Client: The target is the PTS sugar transporter subunit IIB from Aerococcus christensenii.

Target sequence: MIHIILACAAGMSTSMLVTQMQKAAKTQEEEVSIRAISTSEIDHVVATEKVDLILLGPQVKYQEKTIKERVQSQGVPVAVIAMSDYGRMDGKAVLKAALQMIKG

Starting antibody Fv: VH: EVQLVESGGGLVQPGGSLRLSCAASGFTFSDYNMVWVRQAPGKGLEWVAFIDYDGRSKYYADTMKGRFTISRDNSKNTLYLQMNSLRAEDTAVYYCTRIEGVHNALDVWGQGTLVTVSS VL: DIQMTQSPSSLSASVGDRVTITCSASSSVTLIYWYQQKPGKSPKPWIYRDWSLYSGVPSRFSGSGSGTDFTLTISSLQPEDFATYYCQHYGDTGMTFGQGTKVEIK

Predicted structure:
Amino acid sequence: MIHIILACAAGMSTSMLVTQMQKAAKTQEEEVSIRAISTSEIDHVVATEKVDLILLGPQVKYQEKTIKERVQSQGVPVAVIAMSDYGRMDGKAVLKAALQMIKG
Amino acid sequence: EVQLVESGGGLVQPGGSLRLSCAASGFTFSDYNMVWVRQAPGKGLEWVAFIDYDGRSKYYADTMKGRFTISRDNSKNTLYLQMNSLRAEDTAVYYCTRIEGVHNALDVWGQGTLVTVSS
Amino acid sequence: DIQMTQSPSSLSASVGDRVTITCSASSSVTLIYWYQQKPGKSPKPWIYRDWSLYSGVPSRFSGSGSGTDFTLTISSLQPEDFATYYCQHYGDTGMTFGQGTKVEIK
């Protein structure tokens, strides 16, 4: 099972994006765990759970370099969700990009 | 058939409390974010509260903060709205509705339950 | 939060008329939704993402707009179209409906 973490500023839009990604994963029959956390929870989650990818919301893009450095020792990739995909709440596109990053 | 059925409305005095329920059927309730929307007699639609699919994230309209609590029990396929410190301006039909997972429209609405706050 | 103002608040029109309803946002928005509500009934989704018709919505309905100004148009009004129409937007921590536009028979 692939484990994807969205780390965003808290928001209703994030919950809606997560449910769209989950729906897309079920439709494509992908075994994926997708959930959202705040950026302050990243270190704890990466230390205690399996994480295959961290996706950052565009509003926290300014933290990307710092977050990559903090999780580098665990080998967890970090990427920022494209602004256009986030603004349209396009969970299918976000999932597709995430899976390409994980599977290669 | 996808259905939402509200219950628990009624007449209550100002300062009183009510708990609304919304029974869901015909879909996997735990996959959906849920919303309460109200409509005062002769007035427009007003958003009340939002809860995400697993109950971890909740948001309220400013006028309801501190007085209303949205919750869900996914094992019972039921959405709740606890309303405390009720005021006359809370008199409305209360709808539960779901956010569908492809386009984010409020696609399924219950029939509504009337709450009347009067002395 | 972004406020949504609909115009007009109500209108009277005859069957066959072209009807335009506007929804203006207090600042730029990407997506809006439209709902139809008949008296004594629950709202129904009508137009999503400002342009696409929900399942079962007649092709005489259309949506358009961008930025702050959005429209719902009925090309030839039919008796079953007499209802109140609401626009809606999702913000970061809440959602907003317009106040509604009531379409009445003349």

Consultant: All structures and binding effects here come from computation rather than measurement.

Client: Numbering each chain sequentially, what does heavy-chain S to D at position 57 do?

Consultant: It is predicted to impair binding. In CDR-H2, S57 only grazes target S15, whereas D57 hydrogen-bonds to it. However, heavy-chain Y53 loses contact with target V18, so the new bond may not repay that shift and the cost of stripping water from a carboxylate. The start remains the running best.

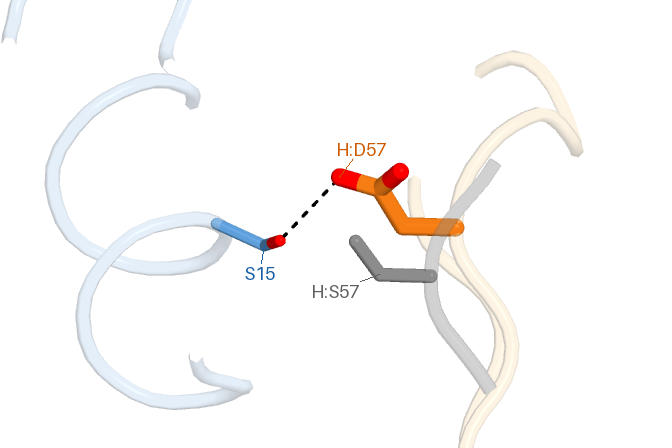
Heavy-chain S to D at position 57 beside target S15, with the old side chain gray, the new one orange and target residues blue. Dashes in these pictures mark polar contacts in a single prediction; a bond that most other predictions lack is treated as absent in the text.

Client: What about heavy-chain G to F at position 101?

Consultant: That design ranks worse. The CDR-H3 glycine hardly reaches the target, while F101 lies against target T19, Q20 and K23 and bonds to Q20 through its backbone. An aromatic ring may be a poor match for these polar neighbors, and light-chain R49 also loses its hydrogen bond to the backbone of target R88.

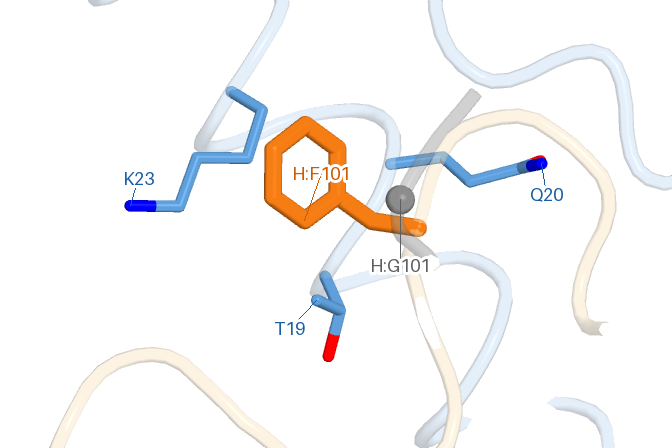
Heavy-chain G to F at position 101, with target T19, Q20 and K23.

Client: And heavy-chain N to H at position 33, with light-chain G to P at position 91?

Consultant: The pair is computed to be unfavorable. In CDR-H1, H33 keeps the hydrogen bond to target T19 and adds contact with M16, while P91 in CDR-L3 stays marginal, like the glycine. Heavy-chain Y53 slips off target V18 and T19, which may be the cost, though either substitution could be responsible.

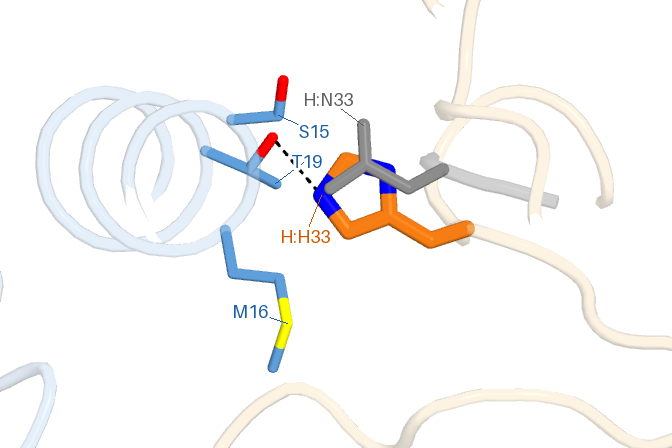
Heavy-chain N to H at position 33, with target S15, M16 and T19.

Client: How do heavy-chain D to N at position 52 and I to V at position 99 fare together?

Consultant: This design is expected to be a much weaker binder. Position 52 only brushes target S15 either way. I99 in CDR-H3 rests against target M16, which the shorter valine scarcely reaches. Lost hydrophobic contact is a plausible cause, but the two substitutions aren't separated.

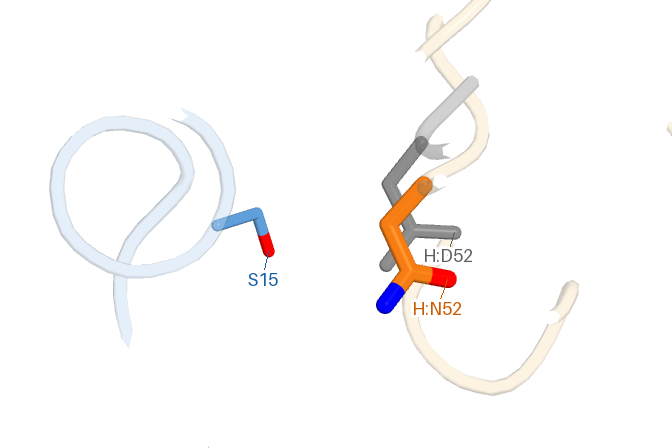
Heavy-chain D to N at position 52, with target S15.

Client: What happens with light-chain M to Y at position 95?

Consultant: It is predicted to destabilize the complex greatly. M95 in CDR-L3 nestles against target M12, and tyrosine yields no reliable model of the complex. Perhaps a rigid ring cannot fit where flexible methionine does.

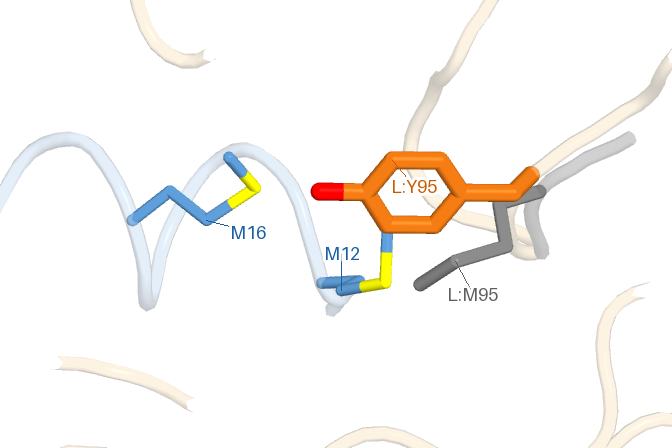
Light-chain M to Y at position 95, with target M12 and M16.

Client: And light-chain R to I at position 49?

Consultant: It ranks far worse. R49 in CDR-L2 hydrogen-bonds to the backbone of target R88, which an isoleucine side chain cannot do. That loss may matter, but the new arrangement is too uncertain to read contacts from.

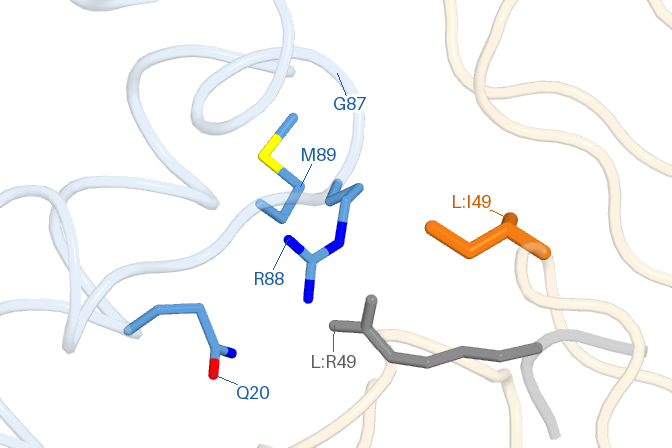
Light-chain R to I at position 49, with target Q20, G87, R88 and M89.

Client: What does heavy-chain D to S at position 31 do?

Consultant: It is predicted to impair binding. D31 in CDR-H1 forms a salt bridge with target K26, while the short, neutral serine merely skims target T19. The charge pair appears to be worth keeping.

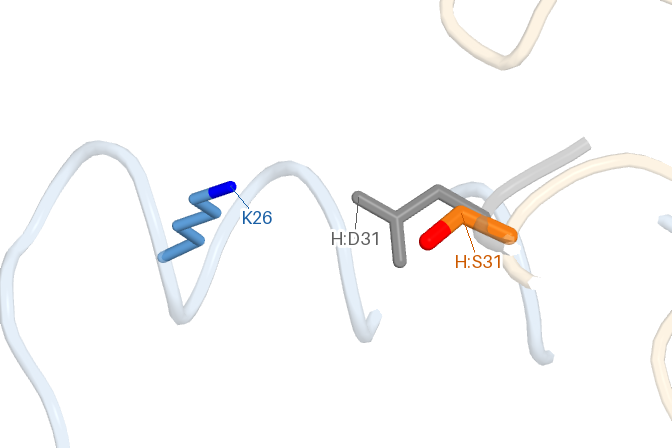
Heavy-chain D to S at position 31, with target K26.

Client: How about heavy-chain S to G at position 57, with I to F at position 99?

Consultant: The combination is computed to be highly unfavorable. S57 has little contact to lose, while I99 sits against target M16. Phenylalanine might crowd that spot, or glycine might loosen CDR-H2. With no dependable placement of the antibody, both remain guesses.

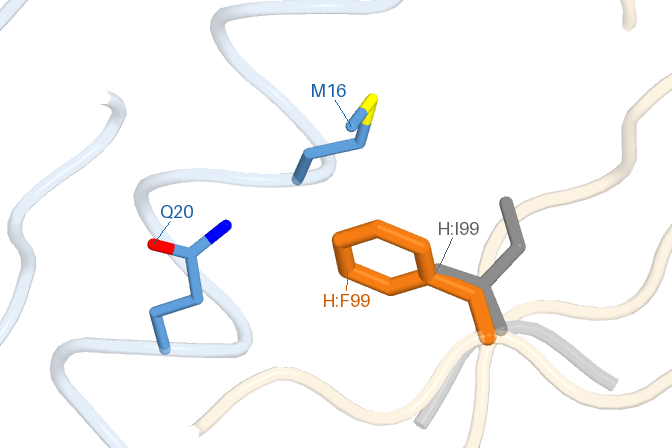
Heavy-chain I to F at position 99, with target M16 and Q20.

Client: What about heavy-chain V to D at position 102, with light-chain T to N at position 93?

Consultant: This design is expected to be a stronger binder, and it becomes the running best. D102 retains valine's backbone hydrogen bond to target Q20 and adds a salt bridge to K23. Light-chain position 93 has no lasting target contact before or after. The new charge pair is the likelier explanation, although it isn't tested alone.

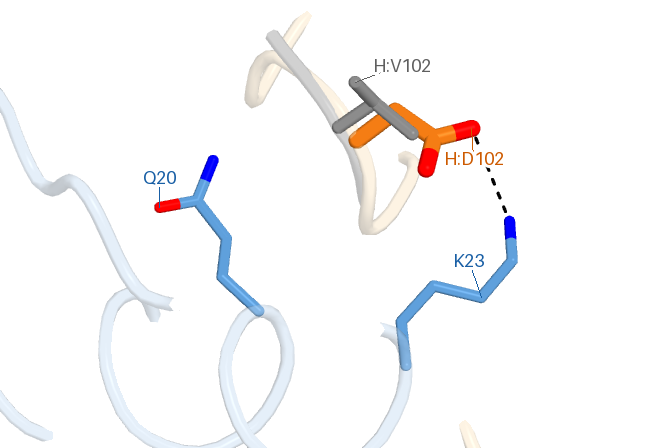
Heavy-chain V to D at position 102, with target Q20 and K23.

Client: From there, what of heavy-chain D to T at position 102 and N to L at position 104?

Consultant: Together they are predicted to destabilize the complex. T102 hydrogen-bonds to target K23 but gives up the salt bridge and the backbone bond to Q20. L104 stays near target Q20 and trades M16 for M89. Losing the charge pair probably hurts, though leucine may contribute.

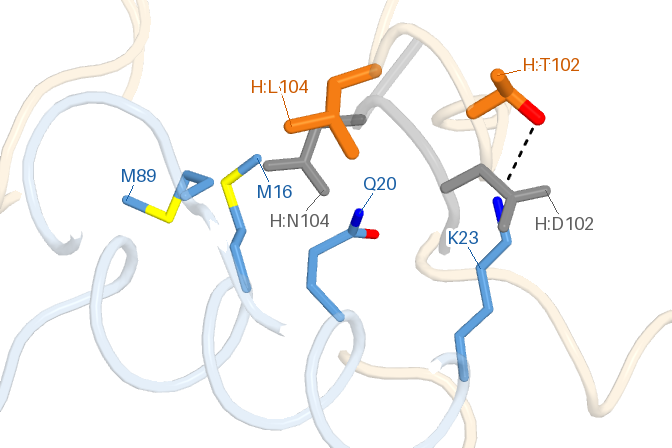
Heavy-chain D to T at position 102 and N to L at position 104, with target M16, Q20, K23 and M89.

Client: And heavy-chain G to N at position 101?

Consultant: It is predicted to improve binding and joins the running best. Where glycine makes only glancing contact, N101 hydrogen-bonds to target T19 and leans against T19 and K23. Heavy-chain N104 also gains a bond to target Q20. Given the earlier phenylalanine result, this spot seems to reward polar pairing more than bulk.

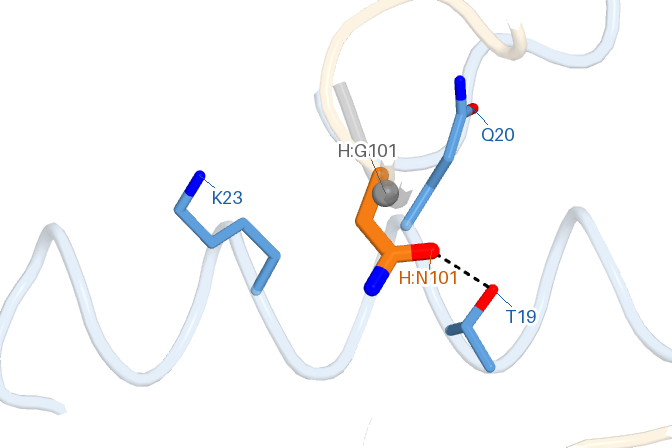
Heavy-chain G to N at position 101, with target T19, Q20 and K23.

Client: What does light-chain D to E at position 92 do?

Consultant: It ranks about the same, so it isn't kept. Both residues make a backbone-to-backbone hydrogen bond from CDR-L3 to target M12, which needs no particular side chain. The longer glutamate also bonds to target Q59, without evident benefit.

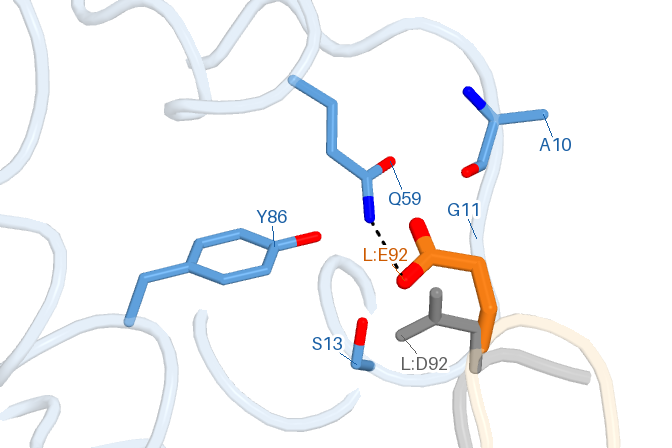
Light-chain D to E at position 92, with target A10, G11, S13, Q59 and Y86.

Client: How about heavy-chain N to F at position 33, with light-chain T to F at position 30?

Consultant: That design ranks much worse. N33 hydrogen-bonds to target T19 and the backbone of S15, and F33 covers the same area without either bond. In CDR-L1, F30 reaches target M83, S84 and G87, where threonine has almost no contact. Added surface apparently fails to compensate, but neither substitution can be blamed alone.

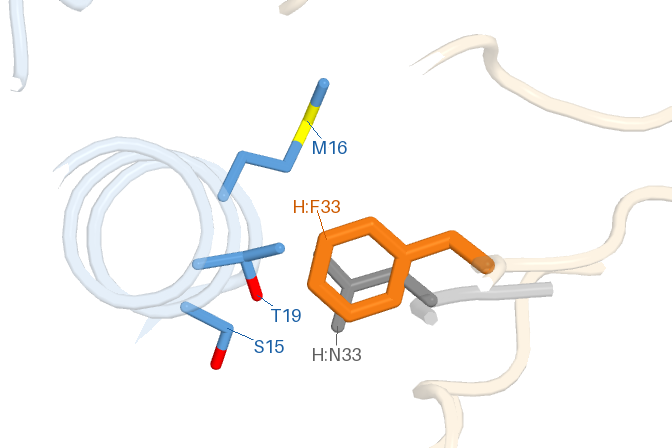
Heavy-chain N to F at position 33, with target S15, M16 and T19.

Client: And heavy-chain N to F at position 104?

Consultant: It is computed to be roughly neutral, leaving the running best unchanged. F104 keeps contact with target M16 and Q20 and reaches M89, but sacrifices the hydrogen bond to Q20. Elsewhere, heavy-chain R56 gains a salt bridge to target E41, while light-chain M95 leaves target M12. Gains and losses seem to cancel.

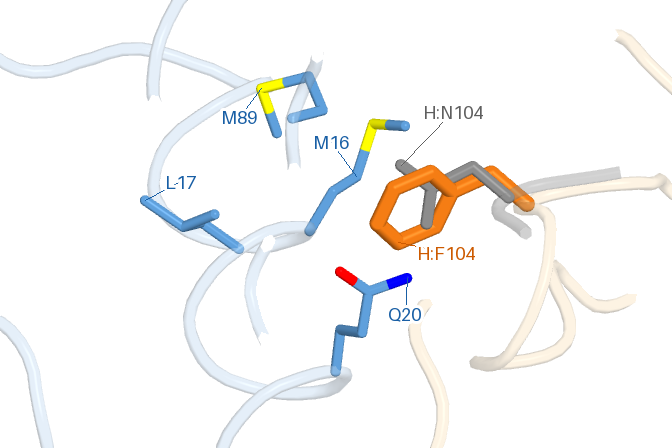
Heavy-chain N to F at position 104, with target M16, L17, Q20 and M89.

Client: What about heavy-chain D to L at position 52, with light-chain Y to I at position 90?

Consultant: The pair is predicted to impair binding severely. L52 makes closer contact with target S15 than aspartate does. But Y90 in CDR-L3 spans target M12, M16 and M89, and isoleucine reaches only M16. The salt bridge from heavy-chain D31 to target K26 also disappears. The broad ring probably matters, though position 52 may share the blame.

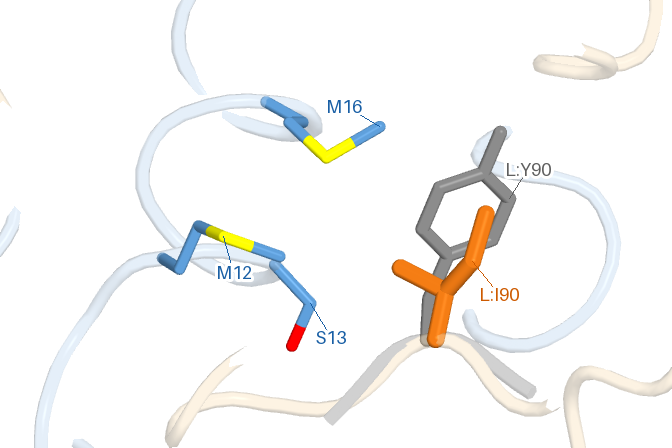
Light-chain Y to I at position 90, with the old binder laid onto the new pose, beside target M12, S13 and M16.

Client: What does heavy-chain S to D at position 57 do in the current running best?

Consultant: Here the design is expected to be a far weaker binder. D57 again turns a faint contact with target S15 into a hydrogen bond, and heavy-chain Y53 again loses target V18. Heavy-chain N101 now also loses its bond to target T19, which may explain the larger penalty.

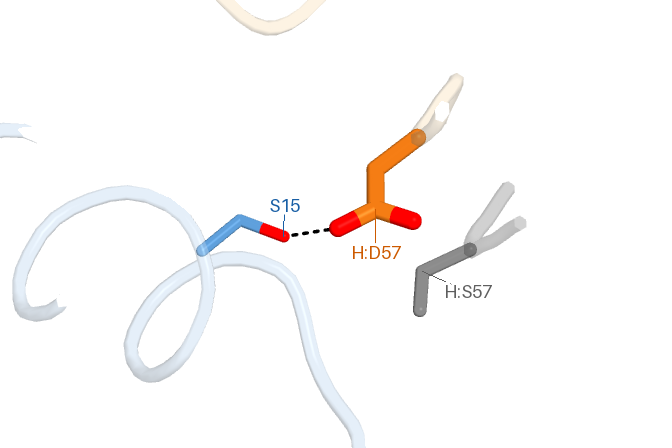
Heavy-chain S to D at position 57, with target S15.

Client: And heavy-chain Y to R at position 53, with Y to L at position 59?

Consultant: They are predicted to destabilize the complex sharply. R53 hydrogen-bonds to target Q22 but abandons the ring's contacts with V18 and T19. L59 still meets target M12, yet loses tyrosine's contact and backbone bond with G11. Either CDR-H2 ring, or both, may be important.

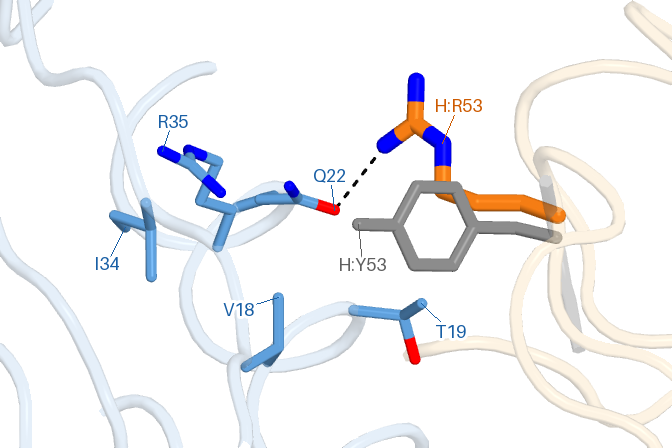
Heavy-chain Y to R at position 53, with target V18, T19, Q22, I34 and R35.

Client: What about light-chain D to E at position 92, with G to S at position 94?

Consultant: This design ranks better and becomes the running best. E92 preserves the backbone bond to target M12, which S94, like glycine, only grazes. Heavy-chain framework W47 now contacts target M12, and light-chain L31 reaches target M89. Since E92 alone is computed to be neutral, serine seems to matter, by itself or with glutamate. Its own contacts don't explain why, but it may steady the loop.

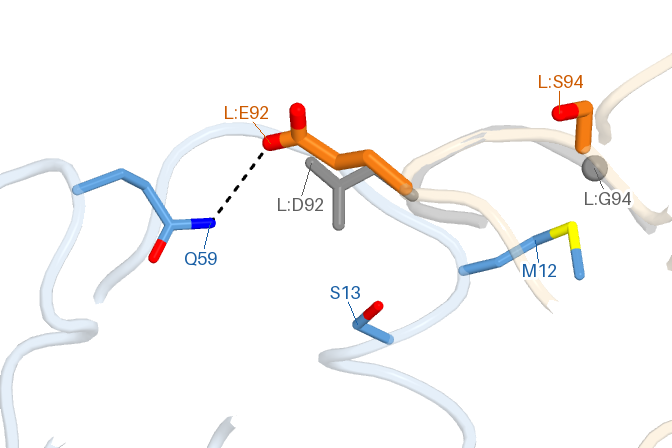
Light-chain D to E at position 92 and G to S at position 94, with target M12, S13 and Q59.

Client: Which design is best overall?

Consultant: That last one, which ranks far better than the start and has a confidently modelled interface. It carries heavy-chain N101 and D102 and light-chain N93, E92 and S94.

Final sequence: VH: EVQLVESGGGLVQPGGSLRLSCAASGFTFSDYNMVWVRQAPGKGLEWVAFIDYDGRSKYYADTMKGRFTISRDNSKNTLYLQMNSLRAEDTAVYYCTRIENDHNALDVWGQGTLVTVSS VL: DIQMTQSPSSLSASVGDRVTITCSASSSVTLIYWYQQKPGKSPKPWIYRDWSLYSGVPSRFSGSGSGTDFTLTISSLQPEDFATYYCQHYGENSMTFGQGTKVEIK

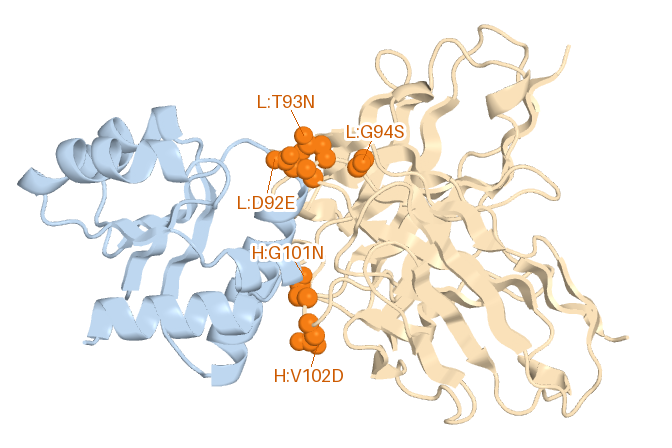
The whole final complex, with the target pale blue, the binder pale orange and side chains that differ from the start as orange spheres.

Client: What does this target want from a binder?

Consultant: The predictions favor hydrophobic and aromatic cover for its methionines. Heavy-chain W47, F50 and Y59 and light-chain Y90 and M95 surround target M12, while heavy-chain I99 and light-chain Y90 meet target M16. Heavy-chain Y53 covers target V18 and T19.

Around that core, they favor matched polar partners: acidic heavy-chain D31 and D102 for target K26 and K23, small amides at heavy-chain 33 and 101 for target T19, and light-chain R49 for the backbone of target R88. Heavy-chain 104 tolerates asparagine or phenylalanine, and light-chain 92 either acid, best paired as E92 with S94.

They disfavor aspartate at heavy-chain 57, phenylalanine at heavy-chain 101 and tyrosine at light-chain 95. Paired substitutions also caution against resizing heavy-chain I99 or replacing the interface tyrosines. A new contact is a poor trade when it displaces established ones.